The site on this target is awkward because it asks for several kinds of chemistry at once. One part is greasy and aromatic, built from helix residues such as L134, W135 and P138. Beside it run strands whose backbone can pair with a strand from a partner. Acidic residues, D13, D20 and E144, sit among these surfaces, so a binder has to bury oil, line up a strand and respect charge together.

The target is a hexosyltransferase from seed plants, possibly one domain of it; such enzymes transfer hexose sugars. The binder is a 78-residue minibinder. All structures and outcomes here are computed by a prediction model, not measured, and may not reflect real binding.

Target sequence: MQFEEYSKMIYLDAGIQVYDNIDDLFDMEDGYLHGVLSCFCEKIWSYLPLYSIGWCQYRPEVTWPAEMESLPPPPYFNAGMFVFEPNPLTYESLLHTLQITPPTPFAEQDFLNMFFAKVFKPVPPVYNLILSVLWRHPGSVNLETVKVVHYCPPKTI
Starting parent sequence of the binder: NEETQRRLAAIADRMFDKLDEMKENGASAEEVRAVEKEFRKELKAVFREYFLRVGGPRALKYIIDVDEDNGEAVILAN

Predicted structure:
């Protein structure tokens, strides 16, 4: 963000392991934040209406009930990995907000999703394999194509 | 591939059973995090073994481990 010669950067959070070349992420479309969709199938998400009906971003065929008072959620990415464009104003604002955000589960991830909601595009889960995707949605991922694994432990509730 | 997934699932089953037991016994959040960290080490070992086997010596050049203990993220630029 301080270096104007960089058009794209890749953020890798603590607990990420990269196992293959991910340089093709630098070729993602300009003007968007790119990330991998979160899985909602673990008990940490049980406070959300989507959990009780079995809805997940990896299982969209589950229909959102019309009688539900909440709307279907917008696309929600896992903050373990994302591709972004450096912008000094955005970077400074983001860093300030993250520094004052309480260290609660998913507080930073919720903030990032809210901040980038209108400019988010998903990338394949091979770039940020969340372990619950492997266990709950094995048909959606082929392990030999995976490049990045995110060791986000299931939060006990 | 299928064997690796079975090993990962077995580790996950032990982790969930242990964490459920600890929660039932009133373990602190700190104690829970310590146990989770140990299971993550097991999972990392299985993934590392698999990806080195599949990618061979070349895979060593692309491995990036973002240390959980520091809490510091990594930013890659091109």

For this first parent sequence, the model finds no placement on the target that it trusts. Each mutant is compared with the parent sequence of the moment, and a mutant predicted to be better becomes the next parent.

Mutant 1: E36R/V74D

Does the E36R/V74D mutant weaken or strengthen the association of the binder with the target?

Prediction: Weakens it. E36 is on binder helix 2 and V74 on strand 2. Neither the old nor the new residues have a trusted placement, so contacts cannot explain the result. One possible reason is that V74D puts a charge where a strand had a greasy side chain. The parent sequence stays.

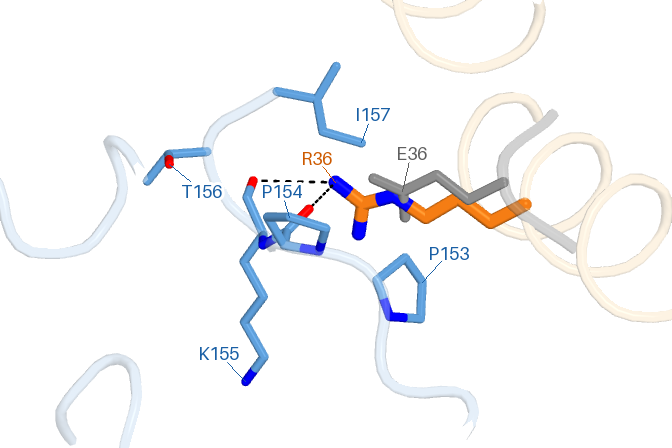
Close-up of E36R, with the old side chain gray, the new one orange and target residues P153, P154, K155, T156 and I157 blue. Here and below, any dashes link polar atoms that lie close in one sampled model; the text goes by what most predictions agree on, which may be fewer bonds.

Mutant 2: A73V

Can A73V be regarded as beneficial for engagement of the target?

Prediction: No, it is inconsequential. A73 lies in the loop leading into binder strand 2. Valine is a little larger and equally nonpolar, a modest change, and the model still offers no reliable contacts for either residue. The parent sequence stays.

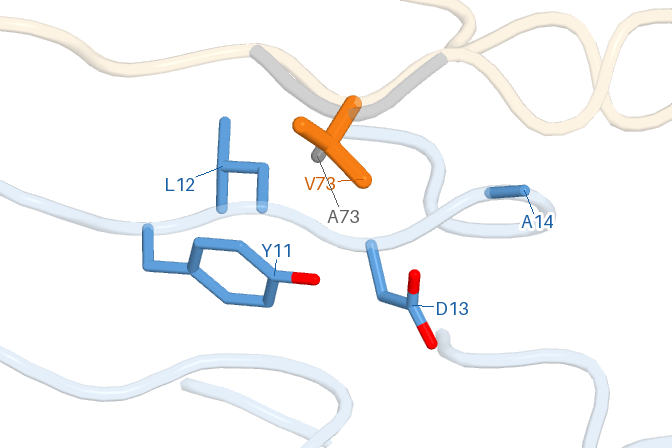
Close-up of A73V near target residues Y11, L12, D13 and A14.

Mutant 3: M15F/N78Y

Would one anticipate the M15F/N78Y mutant to bind the target less well than the parent sequence?

Prediction: Yes, weaker binding is anticipated. M15 is on binder helix 1, and N78 is the last residue of the chain. Both changes bring in a bulky aromatic ring, but without a dependable pose the cause stays open, as does the share each change has in it. The parent sequence stays.

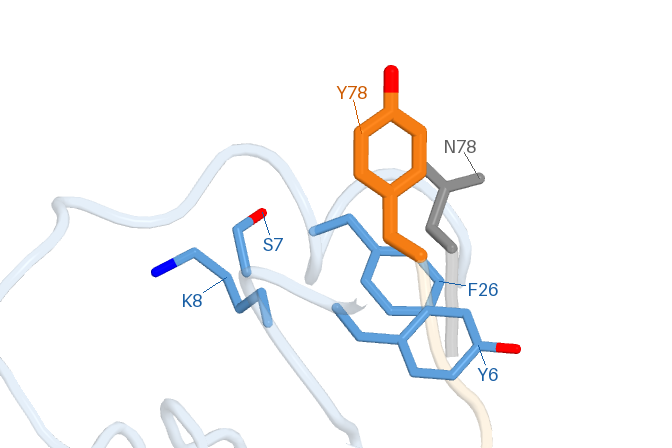
Close-up of N78Y near target residues Y6, S7, K8 and F26.

Mutant 4: R48P/A73V

Is the R48P/A73V mutant likely to gain or lose affinity for the target?

Prediction: Likely to lose affinity. A73V alone makes no difference in this same parent, so suspicion falls on R48P. R48 is within binder helix 2, and proline commonly disrupts helices, which probably matters here. No trusted contacts exist to confirm it. The parent sequence stays.

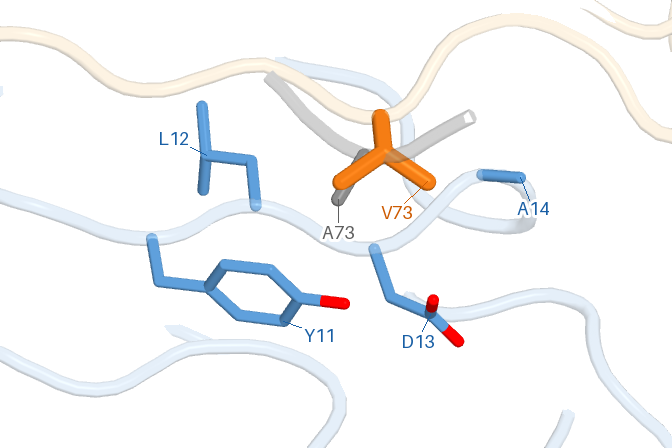
Close-up of A73V, here combined with R48P, near target residues Y11, L12, D13 and A14.

Mutant 5: L43M/A77S

Does the L43M/A77S mutant weaken or strengthen the association of the binder with the target?

Prediction: Does neither. L43M, on binder helix 2, swaps one flexible greasy side chain for another. A77S, on strand 2, adds a small hydroxyl. Both are mild changes, which fits the flat result, though again no reliable contacts show how either residue meets the target. The parent sequence stays.

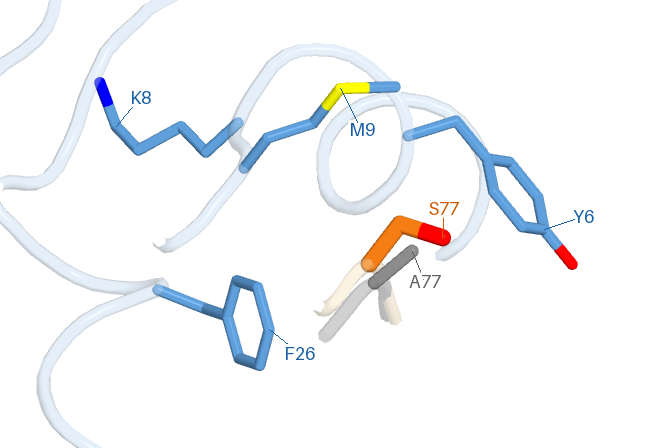
Close-up of A77S near target residues Y6, K8, M9 and F26.

Mutant 6: A73F

Can A73F be regarded as beneficial for engagement of the target?

Prediction: No, it is inconsequential. The loop position that accepts valine also accepts a full aromatic ring, with no expected gain. The model still places neither version with confidence, so why the extra bulk earns nothing is unclear. The parent sequence stays.

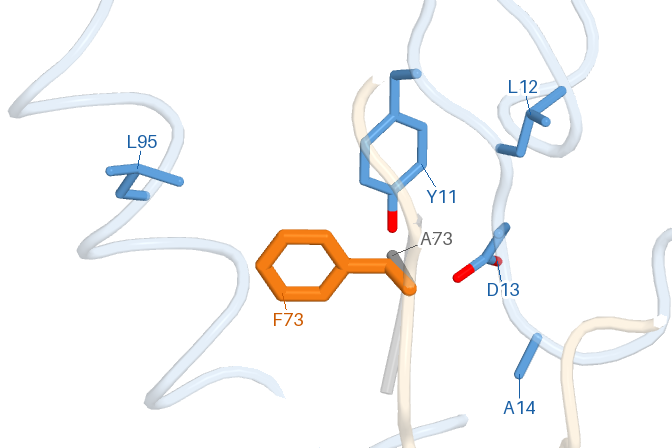
Close-up of A73F near target residues Y11, L12, D13, A14 and L95.

Mutant 7: Y50F

Would one anticipate the Y50F mutant to bind the target less well than the parent sequence?

Prediction: No; one would anticipate better binding. Residue 50 is on binder helix 2. With tyrosine there is no trusted placement; with phenylalanine one appears, and F50 rests against target residues L143 and E144. Losing the hydroxyl makes the ring less polar, which plausibly suits burial beside L143. Y50F is carried forward.

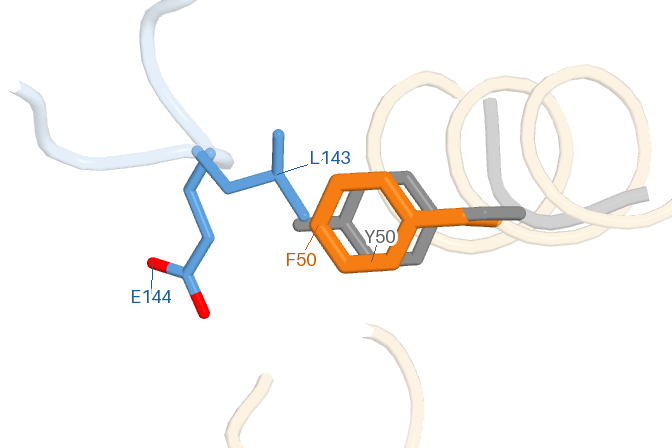
Close-up of Y50F near target residues L143 and E144.

Mutant 8: M15I

Is the M15I mutant likely to gain or lose affinity for the target?

Prediction: Likely to lose affinity. On binder helix 1, neither M15 nor I15 holds a lasting contact with the target. The visible difference is elsewhere: binder F51 no longer sits against target V149. How a change at position 15 leads to that is not shown by the contacts. The parent sequence, with F50, stays.

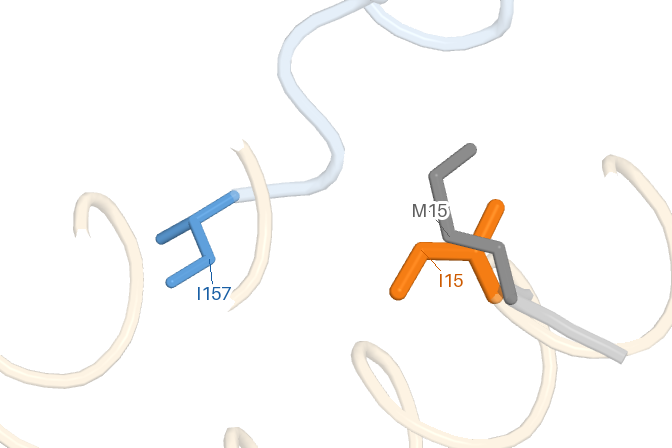
Close-up of M15I near target residue I157.

Mutant 9: Y62H/E68W

Does the Y62H/E68W mutant weaken or strengthen the association of the binder with the target?

Prediction: Weakens it. In the parent, Y62 on binder helix 3 lies against target D20 and N21, while E68, in a loop, only grazes A14, G15 and Y151. In the mutant the trusted placement disappears altogether. Histidine has a smaller ring than tyrosine and may cover D20 and N21 less well, but the two changes are not separated. The parent sequence stays.

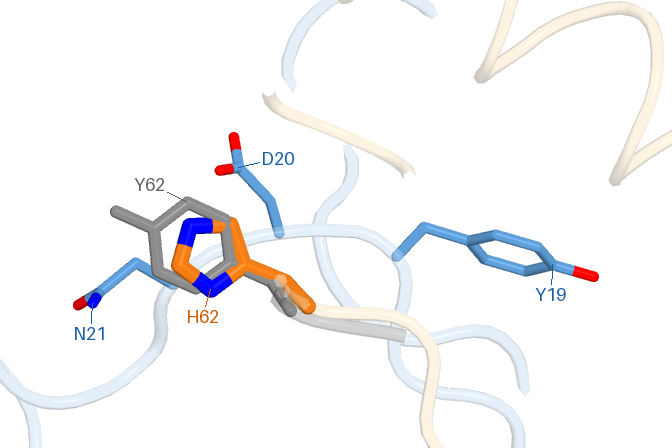
Close-up of Y62H near target residues Y19, D20 and N21.

Mutant 10: A9F

Can A9F be regarded as beneficial for engagement of the target?

Prediction: Yes, it is beneficial. On binder helix 1, A9 makes only slight contact with target W135. F9 instead nestles against L134, W135 and P138, and nearby binder residues join in: L8 and L43 meet W135, and Q5 meets L143. A large aromatic ring likely fills this greasy patch far better than a methyl group. A9F is carried forward.

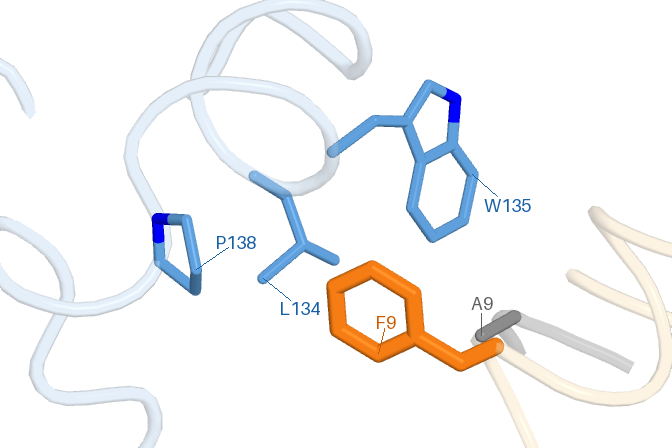
Close-up of A9F near target residues L134, W135 and P138.

Mutant 11: E72A/V74I

Would one anticipate the E72A/V74I mutant to bind the target less well than the parent sequence?

Prediction: Yes, much weaker binding is anticipated. E72, in a binder loop, has only a faint contact with target A14, and A72 has none that lasts. On strand 2, residue 74 keeps its backbone hydrogen bond with target L12 in both versions. F51 again loses V149. These small differences do not account for so large a drop. The parent sequence stays.

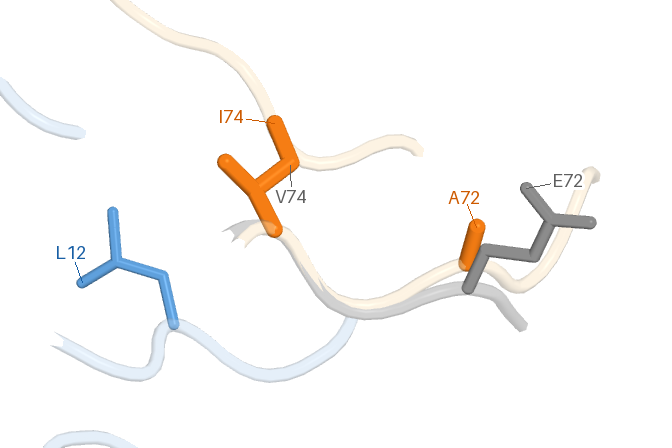
Close-up of E72A/V74I near target residue L12.

Mutant 12: G71H

Is the G71H mutant likely to gain or lose affinity for the target?

Prediction: Likely to lose affinity. In its binder loop, residue 71 brushes target A14 as glycine and does no more as histidine. The added ring therefore brings no new contact, while F51 lets go of V149. Glycine is unusually flexible, and losing that freedom may be the cost. The parent sequence stays.

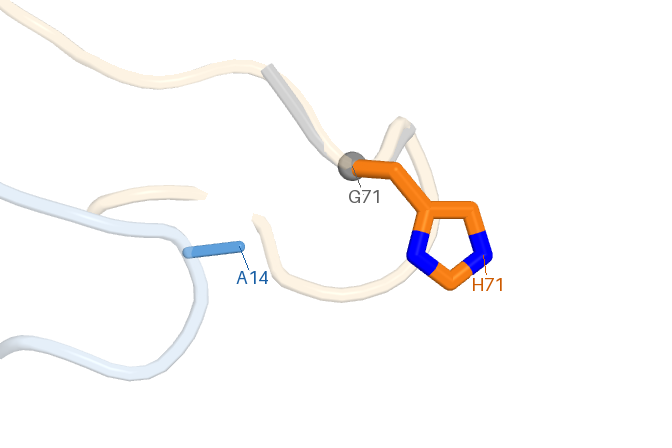
Close-up of G71H near target residue A14.

Mutant 13: V74I/L76P

Does the V74I/L76P mutant weaken or strengthen the association of the binder with the target?

Prediction: Weakens it. In the parent, binder strand 2 pairs with the target through backbone hydrogen bonds from V74 to L12 and from L76 to I10. Both vanish. I74 now leans on M9, and P76 on Y6 and M9. Binder V66 gains L12, but E72 comes near D13, a like charge, and F51, A73 and I75 lose V149, Y11 and M9. Proline has no backbone N-H to offer, a likely reason for the broken pairing. The parent sequence stays.

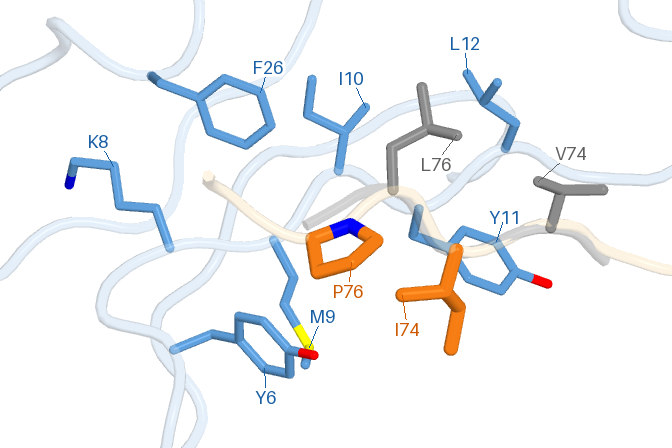
Close-up of V74I/L76P near target residues Y6, K8, M9, I10, Y11, L12 and F26.

Mutant 14: R40M/G55K

Can R40M/G55K be regarded as beneficial for engagement of the target?

Prediction: Yes, it is beneficial. Both residues are on binder helix 2. R40 touches target Y151; M40 touches Y151 and also L131. G55 has no lasting contact, whereas K55 forms a salt bridge with D20 and its side chain hydrogen-bonds to the backbone of E144 and V146. Opposite charges plausibly help at 55, and a greasy side chain at 40, but their shares cannot be split. Both changes are carried forward.

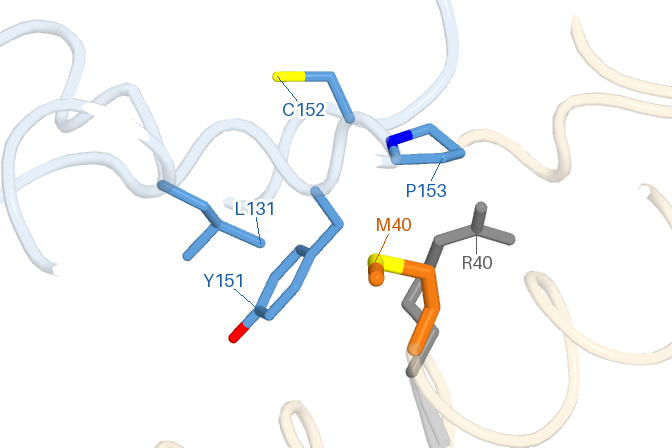
Close-up of R40M near target residues L131, Y151, C152 and P153.

Mutant 15: I63L/N70E

Would one anticipate the I63L/N70E mutant to bind the target less well than the parent sequence?

Prediction: No; one would anticipate better binding. Both residues are in binder loops. I63 sits on target Q17 and shares a backbone hydrogen bond with V18; L63 gives these up and lies against Y19. Residue 70 has no lasting contact before or after. Nearby, K44 settles on Q17 and D65 hydrogen-bonds to it, while K55 drops its bond to E144. The gains around Q17 may outweigh the losses, but neither change is isolated. Both are carried forward.

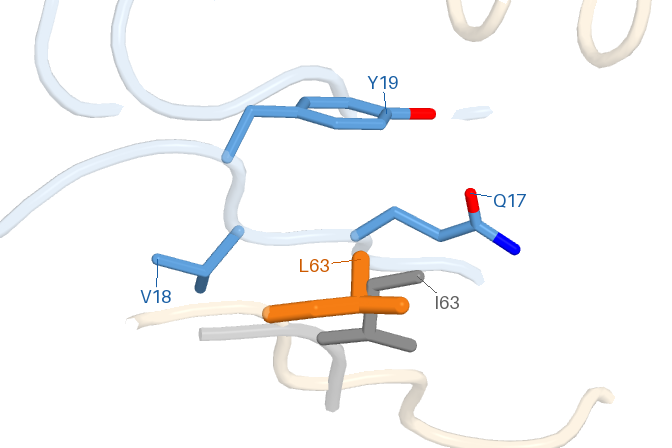
Close-up of I63L near target residues Q17, V18 and Y19.

Mutant 16: R48A/A77I

Is the R48A/A77I mutant likely to gain or lose affinity for the target?

Prediction: Likely neither; affinity probably holds. On binder helix 2, R48 lies along target Y19, and A48 hardly reaches it. On strand 2, residue 77 meets M9 as alanine and as isoleucine alike. The weakened contact with Y19 seems to cost little, or something unseen offsets it. The parent sequence stays.

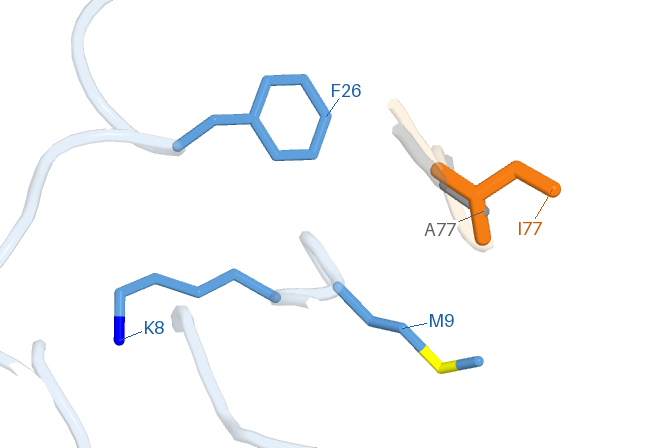
Close-up of A77I near target residues K8, M9 and F26.

What this target wants from a binder

The best design overall is the parent sequence left after mutant 15, carrying A9F, R40M, Y50F, G55K, I63L and N70E. It is predicted to be far better than the start, with a confidently modelled interface.

Final parent sequence: NEETQRRLFAIADRMFDKLDEMKENGASAEEVRAVEKEFMKELKAVFREFFLRVKGPRALKYLIDVDEDEGEAVILAN

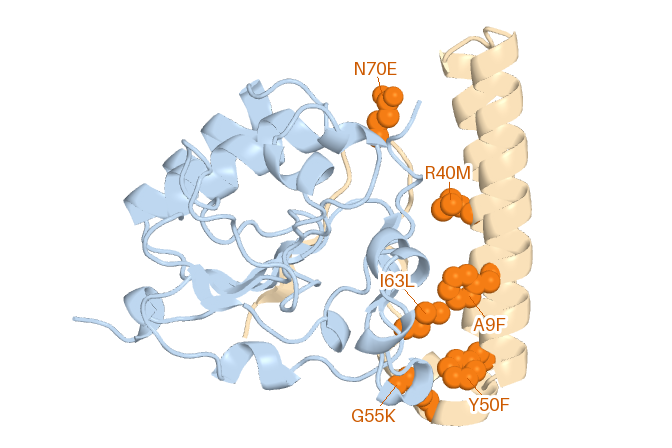
The whole final complex, target pale blue and binder pale orange, with side chains that differ from the start as orange spheres.

The predictions favor large, greasy side chains on binder helices 1 and 2. F9, with L8, covers W135 and its neighbors; F50 suits L143 better than tyrosine does; M40, L43 and F47 gather around Y151. F51 deserves protection, since its contact with V149 is missing in several weaker mutants. M15 is best kept: isoleucine is predicted to be worse, and so is phenylalanine, though that was tested only alongside N78Y.

Near the acidic D20, positive charge looks useful: K55 and R58 both form salt bridges there. K55 arrived together with M40, so its own value is uncertain.

Binder strand 2 should keep its backbone pairing with I10 and L12. Proline at 76 is best avoided, as is proline at 48 in helix 2. V74 is the safest choice at its position, although its replacements were only ever tried in pairs. G71 also looks worth keeping.

Positions 73 and 77 tolerate changes in size without predicted benefit, so effort is better spent elsewhere.